Shaping a minibinder against a bacterial ArsR-type protein

The surface this binder covers is mostly helical, a stretch of nonpolar side chains bordered by lysines and glutamates. It belongs to a bacterial HTH arsR-type domain-containing protein.

Target sequence: MKLTEKKVADICKALGDPTRIKIIKLLSSRGRILCVGAIAHELGISQPAVSQHLKVLKSIGLIDDRRAGCHVHYCVCGDTLGQYKKEFDELFKLLGRCCSHLYEDD

Starting 78-residue minibinder: SRNLETLASLASRLARNPTEESVEDLVEFIKSSEPSTEELLFVSLYILVQALDRDEESDRFAGRAMRRIAEVLERRSG

Structure prediction before any mutation:
Amino acid sequence: MKLTEKKVADICKALGDPTRIKIIKLLSSRGRILCVGAIAHELGISQPAVSQHLKVLKSIGLIDDRRAGCHVHYCVCGDTLGQYKKEFDELFKLLGRCCSHLYEDD
Amino acid sequence: SRNLETLASLASRLARNPTEESVEDLVEFIKSSEPSTEELLFVSLYILVQALDRDEESDRFAGRAMRRIAEVLERRSG
Repeated sequence: MKLTEKKVADICKALGDPTRIKIIKLLSSRGRILCVGAIAHELGISQPAVSQHLKVLKSIGLIDDRRAGCHVHYCVCGDTLGQYKKEFDELFKLLGRCCSHLYEDD
Repeated sequence: SRNLETLASLASRLARNPTEESVEDLVEFIKSSEPSTEELLFVSLYILVQALDRDEESDRFAGRAMRRIAEVLERRSG
């Protein structure tokens, strides 16, 4: 995947909303796959509002979805961060303290 | 590498002291040093990572910094 100014701008726009940062923090701090309902409960906002935020985060590749039974669950996309690993070893060293949380299974 | 070190330092300061001044310091450096696209992605992800253990005020100013970085990138391409 090529890194372009447009891609970086889109990522920055998606993260320019504190609610979306809170969603990333929630998914990262637990290393878990959470459904819309769980995210909405933790943040105290409606499920439709969470769904719209998740659509934005998914559109830029920061989160991914997984089906688990009748629900869709979300997690931080470690594959997106890993795609830059070969080219940005120093970046991943700086992020290393948090990477175990992003890839950790329950 | 020197841009990365300064960007990381400014992002850390923003995380520890989430104020308009911290955002402005970061943005002014970005405007003056014209970091590469890769450096801007790095600082953006670093701001996010630095905010992970912090409060809602940190989330607010991290978001503001992200919007400012997006504006800089859009002006470069426009």

Every structure and outcome here is computed, not measured in a laboratory. Substitutions are always in the binder, and each variant is compared with the parent sequence, the best design so far.

Binder Ile69, in helix 4, packs against target Cys12. Does p.Ile69Glu make the modelled binder stickier?

Prediction: No, far less sticky. No reliable pose emerges, probably because a charged carboxylate is costly to bury where a nonpolar side chain sat.

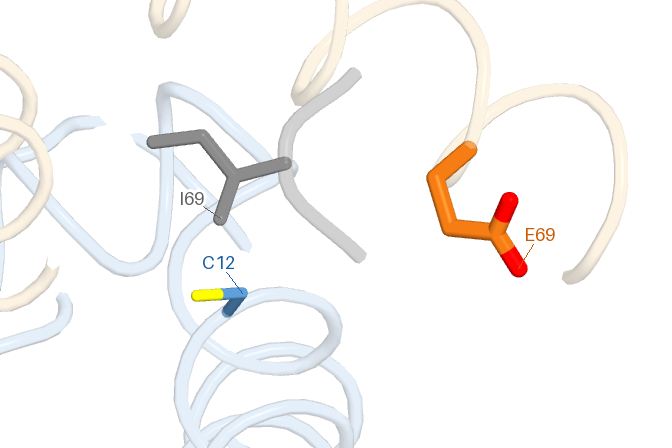
p.Ile69Glu overlaid on the parent's pose near target Cys12, with the old side chain gray, the new one orange and target residues blue. These views use one predicted model apiece and draw its polar contacts as dashes; the discussion ignores those that don't recur across predictions.

Binder Leu48, in helix 3, rests on target Leu15 and Ile24. Is p.Leu48His a predicted improvement over the parent sequence?

Prediction: No, a large step backward. The complex cannot be placed with confidence. A flat, polar ring likely fits poorly among these aliphatic side chains.

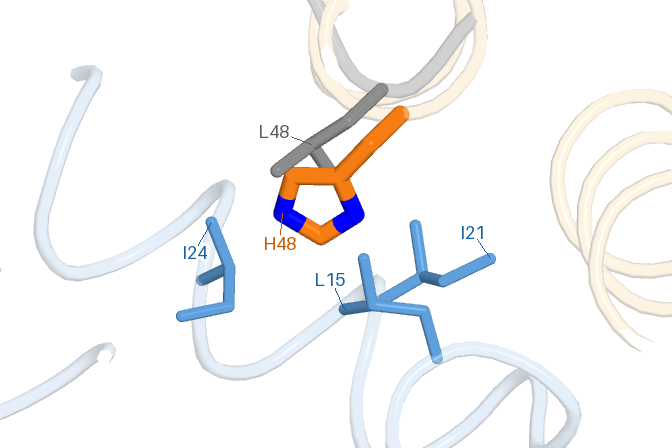
p.Leu48His overlaid on the parent's pose, with target Leu15, Ile21 and Ile24.

Binder Leu41 contacts target Leu3, Val8 and Tyr84, and Leu45 contacts target Leu81. Binder Glu56 forms a salt bridge with target Lys22, while Gly63 grazes target Leu15, Gly16 and Ile21. Would p.Leu41Tyr + p.Leu45Pro + p.Glu56Met + p.Gly63Arg be expected to bind better or worse?

Prediction: Far worse, with no dependable pose. Proline may disrupt helix 3, but the larger side chains and the removed acid are also suspects.

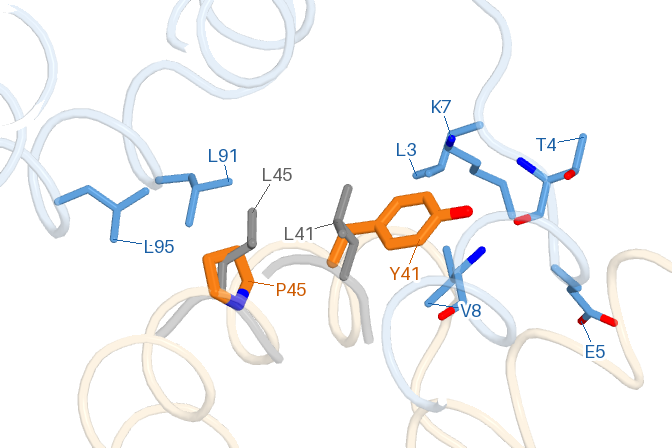
p.Leu41Tyr and p.Leu45Pro overlaid on the parent's pose, with target residues including Leu3, Val8 and Leu91.

Binder Glu38 lies against target Leu3 and Phe88, and Asp59 meets target Ile21 and pairs with Lys25. Binder Ser44 and Ser77 brush target Cys12 and Glu5, respectively. Would p.Glu38Ile + p.Ser44Arg + p.Asp59Trp + p.Ser77Ala be expected to raise or lower binding?

Prediction: Lower it sharply. The binder finds no convincing placement. Crowding by arginine or tryptophan and the loss of a salt bridge are plausible causes, though none is isolated.

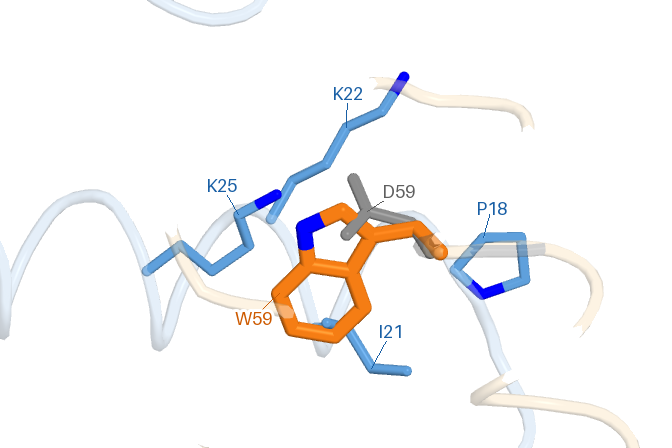
p.Asp59Trp overlaid on the parent's pose, with target Pro18, Ile21, Lys22 and Lys25.

Binder Phe42 packs against target Leu91, and Ser77 only skims target Glu5. Should p.Phe42Met + p.Ser77Gly go into an affinity-maturation round?

Prediction: Optional; binding seems unaffected. The pose shifts, bringing Met42 onto target Phe88 and giving Gly77 a backbone hydrogen bond to target Glu5. Binder Leu45 and Tyr46 also reach target Phe88, and Tyr46 meets Phe92. The rearrangement apparently yields no net gain, and the parent stays.

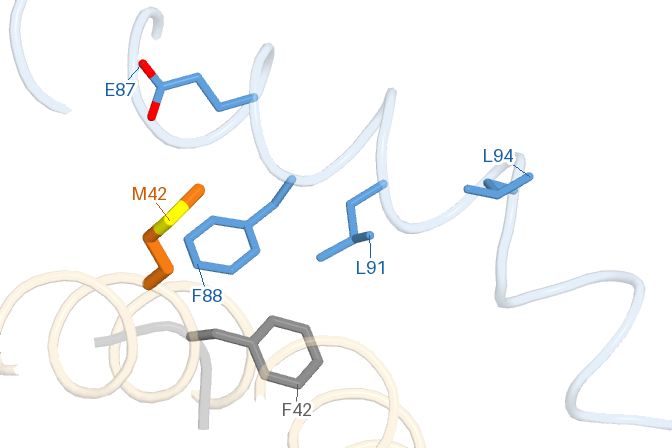
p.Phe42Met with target Glu87, Phe88, Leu91 and Leu94.

In binder helix 3, Thr37 contacts target Glu5 and Leu40 lightly touches target Val8. Does p.Thr37Leu + p.Leu40Thr reduce predicted binding?

Prediction: No, it increases it, and this variant becomes the parent. Leu37 spreads across target Leu3, Thr4, Glu5 and Val8, while Thr40 remains marginal. Binder Ala70 gains target Ala9, and Ser77 settles against target Glu5. Leucine's broader nonpolar coverage is the likely reason, although the two substitutions are not tested separately.

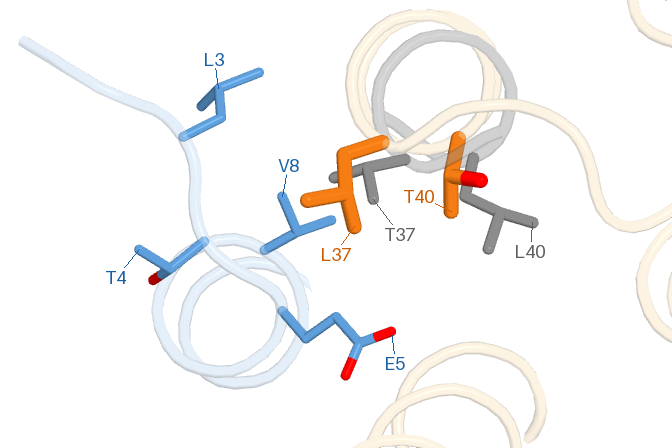
p.Thr37Leu and p.Leu40Thr with target Leu3, Thr4, Glu5 and Val8.

Binder Ser58, in helix 4, has no lasting contact with the target. Does p.Ser58Ala make the modelled binder stickier?

Prediction: No, about equally sticky. Ala58 also stays clear of the target, which probably explains the tie. Binder Ser77 loses its packing on target Glu5 at no evident cost.

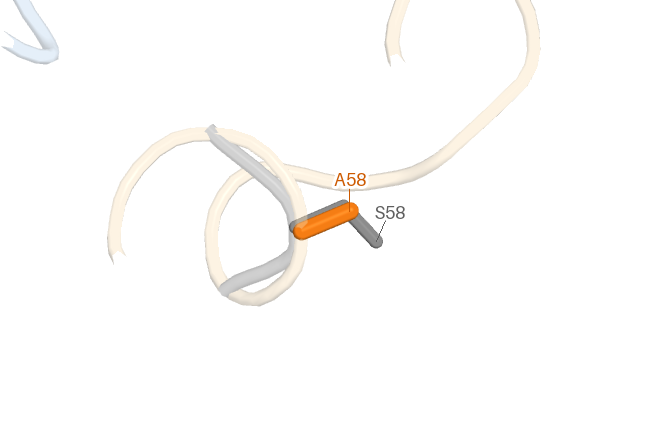
p.Ser58Ala, with no target residue close enough to draw.

Binder Gly63, in helix 4, sits loosely by target Leu15, Gly16, Asp17 and Ile21. Is p.Gly63Ala a predicted improvement?

Prediction: Yes, an improvement, and it is carried forward. Ala63 packs against target Gly16, Asp17 and Pro18. Its methyl group probably fills a small gap, and alanine also favors a helix more than glycine does. Elsewhere, binder Leu4 gains target Phe92, while Ala51 loses its backbone hydrogen bond to target Lys25 and Asp59 leaves target Pro18.

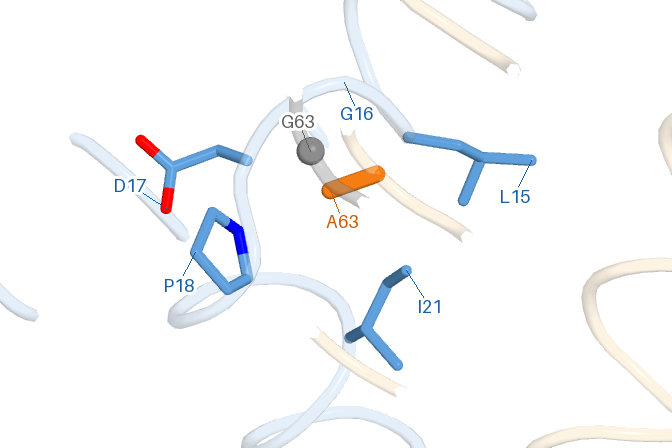
p.Gly63Ala with target Leu15, Gly16, Asp17, Pro18 and Ile21.

Binder Leu37 covers target Leu3, Thr4, Glu5 and Val8, and Leu48 covers target Leu15, Ile21 and Ile24. Binder loop residue Asp55 grazes target Lys25, and Leu73 contacts target Val8 and Ala9. Would p.Leu37Val + p.Leu48Ile + p.Asp55His + p.Leu73Phe be expected to bind better or worse?

Prediction: Worse than the parent. Val37 keeps the same partners, but Ile48 loses target Leu15, His55 has no stable partner, and Phe73 trades target Ala9 for Glu5. The pose shifts, and binder Leu41 and Phe42 lose target Val8 and Phe92, respectively. Despite some gains elsewhere, the reshaped side chains seem to fit less well.

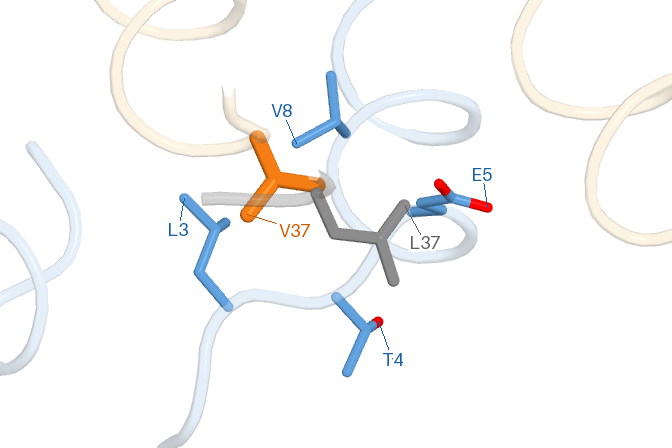
p.Leu37Val with target Leu3, Thr4, Glu5 and Val8.

Binder Tyr46 makes no persistent target contact, Leu52 leans on target Lys25, Glu56 pairs with target Lys22, and Met66 touches target Cys12 and Leu15. Would p.Tyr46His + p.Leu52Phe + p.Glu56Ala + p.Met66Val be expected to raise or lower binding?

Prediction: Lower it. His46 and Phe52 behave like their predecessors and Val66 adds target Gly16, but Ala56 gives up the salt bridge. Binder Ile69 also loses target Cys12, and Leu41 loses target Val8. The missing charge pair and thinner packing may both contribute.

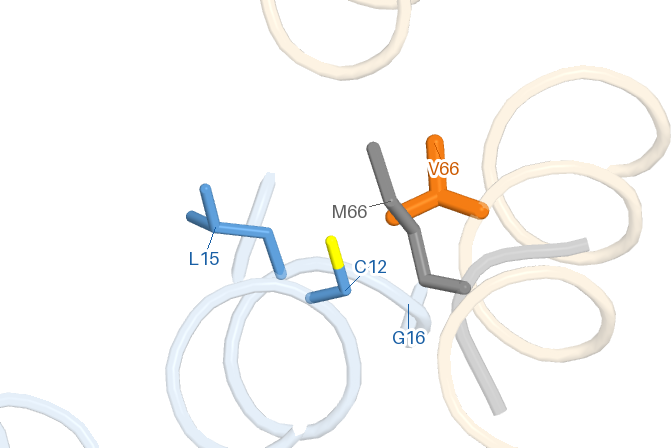
p.Met66Val with target Cys12, Leu15 and Gly16.

Binder Arg67 packs on target Gly16 and hydrogen-bonds to its backbone, while Glu74 forms a salt bridge with target Lys13. Should p.Arg67Glu + p.Glu74Ile go into an affinity-maturation round?

Prediction: Optional; binding looks unchanged, so the parent stays. Glu67 only brushes target Cys12 and Gly16, and Ile74 packs on target Lys13 without pairing charges. Both polar bonds appear dispensable, perhaps because water competes for them.

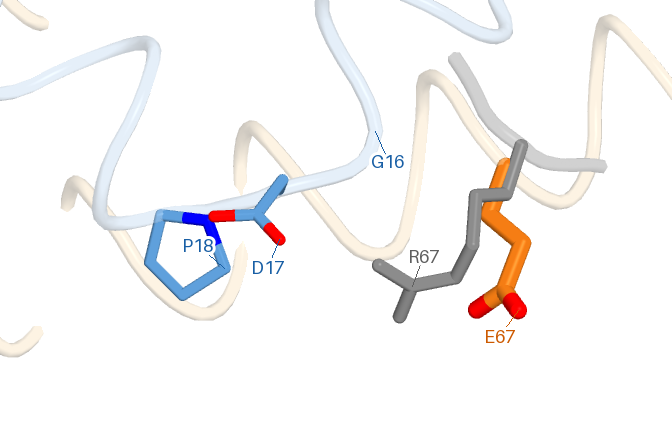
p.Arg67Glu with target Gly16, Asp17 and Pro18.

Binder Met66, in helix 4, lies against target Cys12 and Leu15. Does p.Met66Asn reduce predicted binding?

Prediction: No, binding holds, though without a gain to carry forward. Asn66 keeps both partners, while binder Thr40 gains target Val8 and Leu4 loses target Phe92. In this parent, the position seems to tolerate a polar amide.

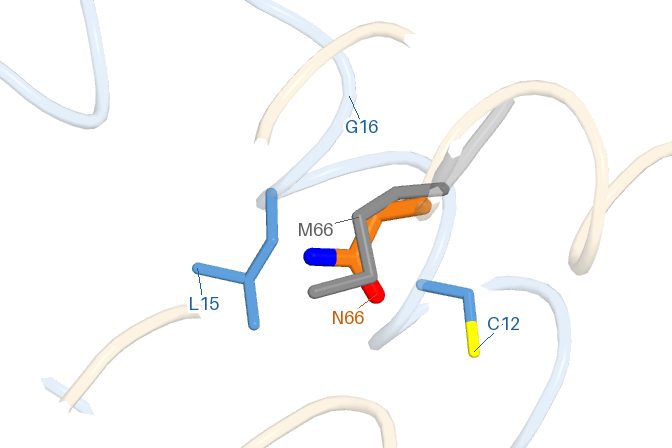
p.Met66Asn with target Cys12, Leu15 and Gly16.

Binder Phe42 now rests on target Phe92, and loop residue Asp53 has no regular partner on the target. Does p.Phe42Tyr + p.Asp53Gln make the modelled binder stickier?

Prediction: No, about equally sticky. Tyr42 moves to target Phe88 and Leu91, and Gln53 remains unengaged. Binder Ala51 regains its hydrogen bond to target Lys25 and Leu52 reaches target Ile24, while Leu4 leaves target Phe92. These exchanges seem to balance out, and neither substitution is adopted.

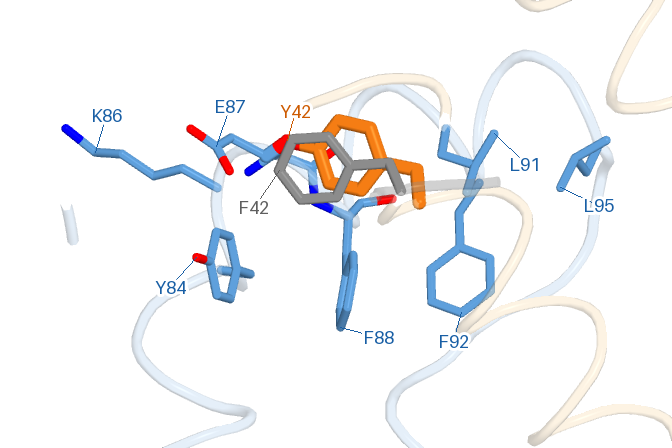
p.Phe42Tyr with target residues including Phe88, Leu91 and Phe92.

In the parent, binder Phe42 touches target Phe92, Leu52 touches target Lys25, Met66 meets target Cys12 and Leu15, and Leu73 meets target Val8 and Ala9. Is p.Phe42Tyr + p.Leu52Ile + p.Met66Gln + p.Leu73Val a predicted improvement?

Prediction: Yes, an improvement, and all four enter the parent sequence. Tyr42 packs on target Glu87, Phe88 and Leu91, and Ile52 switches to target Leu95. Gln66 keeps methionine's partners, and Val73 adds target Glu5. Binder Leu45 gains target Phe92 and Leu48 gains target Leu95, though a few other contacts lapse. Fuller packing along the target's C-terminal helix may explain the gain, but no single substitution can be credited.

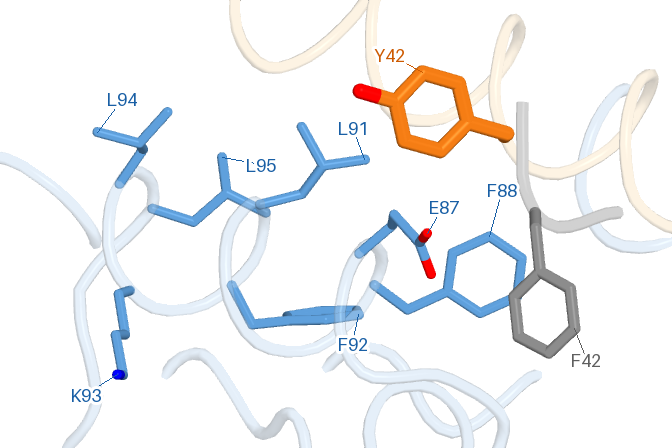
p.Phe42Tyr with target residues including Glu87, Phe88, Leu91 and Leu95.

Binder Tyr42 contacts target Glu87, Phe88 and Leu91, and Leu45 contacts target Phe88 and Phe92. Binder Leu48 spans target Leu15, Ile21, Ile24 and Leu95, while Asp55 skims target Lys25. Would p.Tyr42Leu + p.Leu45Ala + p.Leu48Phe + p.Asp55His be expected to bind better or worse?

Prediction: Worse than the parent. Leu42 merely grazes target Phe88, Ala45 falls out of contact, and Phe48 loses target Ile21, while His55 stays marginal. Binder Ile52 also leaves target Leu95. Together these changes probably leave the nonpolar patch underfilled.

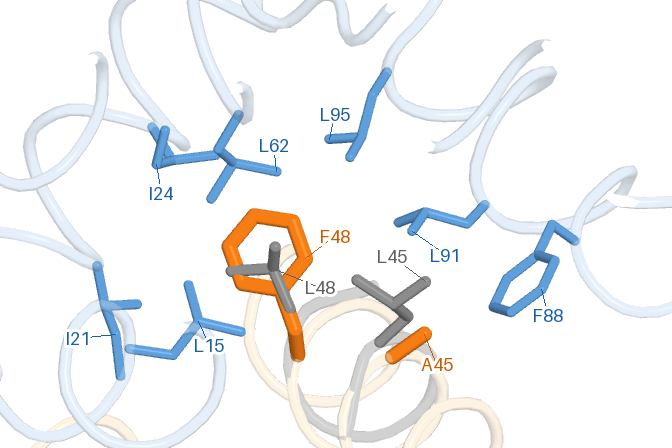
p.Leu48Phe and p.Leu45Ala with target residues including Leu15, Ile24, Phe88 and Leu95.

Binder Tyr42 sits against target Glu87, Phe88 and Leu91, and Gln66 against target Cys12 and Leu15. Would p.Tyr42Phe + p.Gln66Asn be expected to raise or lower binding?

Prediction: Lower it. Phe42 loses target Glu87 and Asn66 loses target Cys12. Binder Leu41, Leu48 and Val49 also slip from target Phe88, Leu95 and Leu91, respectively. Similar exchanges were neutral earlier, so their effect may depend on the surrounding sequence or on being combined.

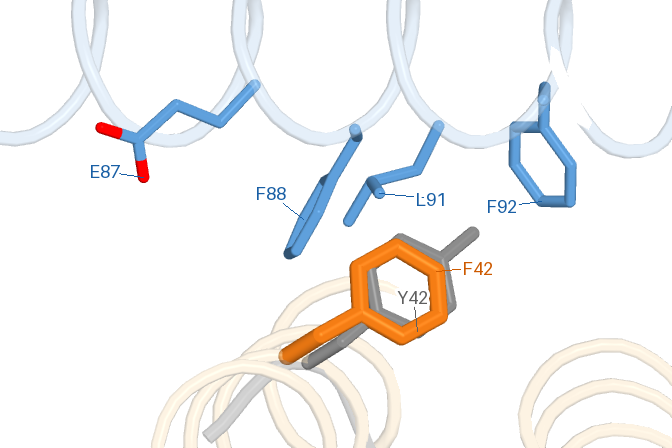
p.Tyr42Phe with target Glu87, Phe88, Leu91 and Phe92.

Binder Leu48 nestles among target Leu15, Ile21, Ile24 and Leu95, and Val73 meets target Glu5, Val8 and Ala9. Should p.Leu48Met + p.Val73Arg go into an affinity-maturation round?

Prediction: No; it seems to undermine binding severely, leaving no trustworthy pose. A long, charged arginine may not fit against target Val8 and Ala9, although methionine could share the blame.

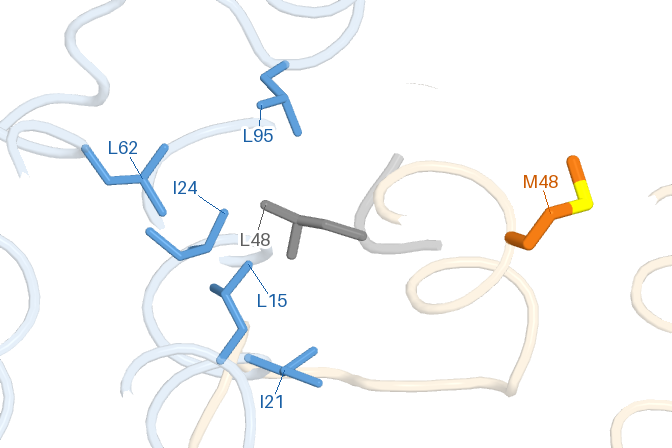
p.Leu48Met overlaid on the parent's pose, with target Leu15, Ile21, Ile24, Leu62 and Leu95.

The best design carries p.Thr37Leu + p.Leu40Thr + p.Phe42Tyr + p.Leu52Ile + p.Gly63Ala + p.Met66Gln + p.Leu73Val. It is predicted to bind far better than the starting design, with a confidently modelled interface.

Final sequence: SRNLETLASLASRLARNPTEESVEDLVEFIKSSEPSLEETLYVSLYILVQAIDRDEESDRFAARAQRRIAEVVERRSG

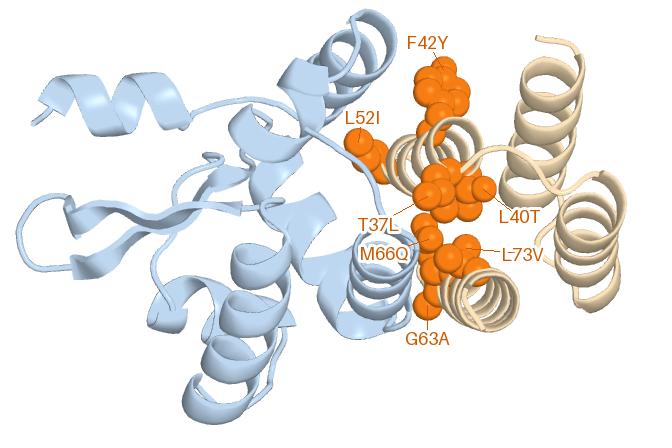
The final complex, with the target pale blue, the binder pale orange and side chains that differ from the start as orange spheres.

For this target, the predictions favor close nonpolar packing from binder helices 3 and 4. In helix 3, Leu37 covers the target's N-terminal segment, while Leu41, Tyr42, Leu45, Val49 and Ile52 line the patch around target Phe88, Leu91, Phe92 and Leu95. Binder Leu48 links that patch to target Leu15, Ile21 and Ile24. Every variant replacing it fares worse, though only histidine is tested alone.

In helix 4, they favor alanine at 63 against target Gly16 to Pro18, nonpolar isoleucine at 69 against target Cys12, and a compact aliphatic residue at 73. Binder position 66 accepts glutamine. Acids at binder positions 56 and 59, paired with target Lys22 and Lys25, look worth keeping, although their removal is never isolated. Binder positions 58, 67 and 74 appear more forgiving.

The predictions argue against an acid at binder position 69 or histidine at 48. On evidence from combined substitutions only, they also discourage proline or alanine at 45 and bulky side chains at 63 and 73.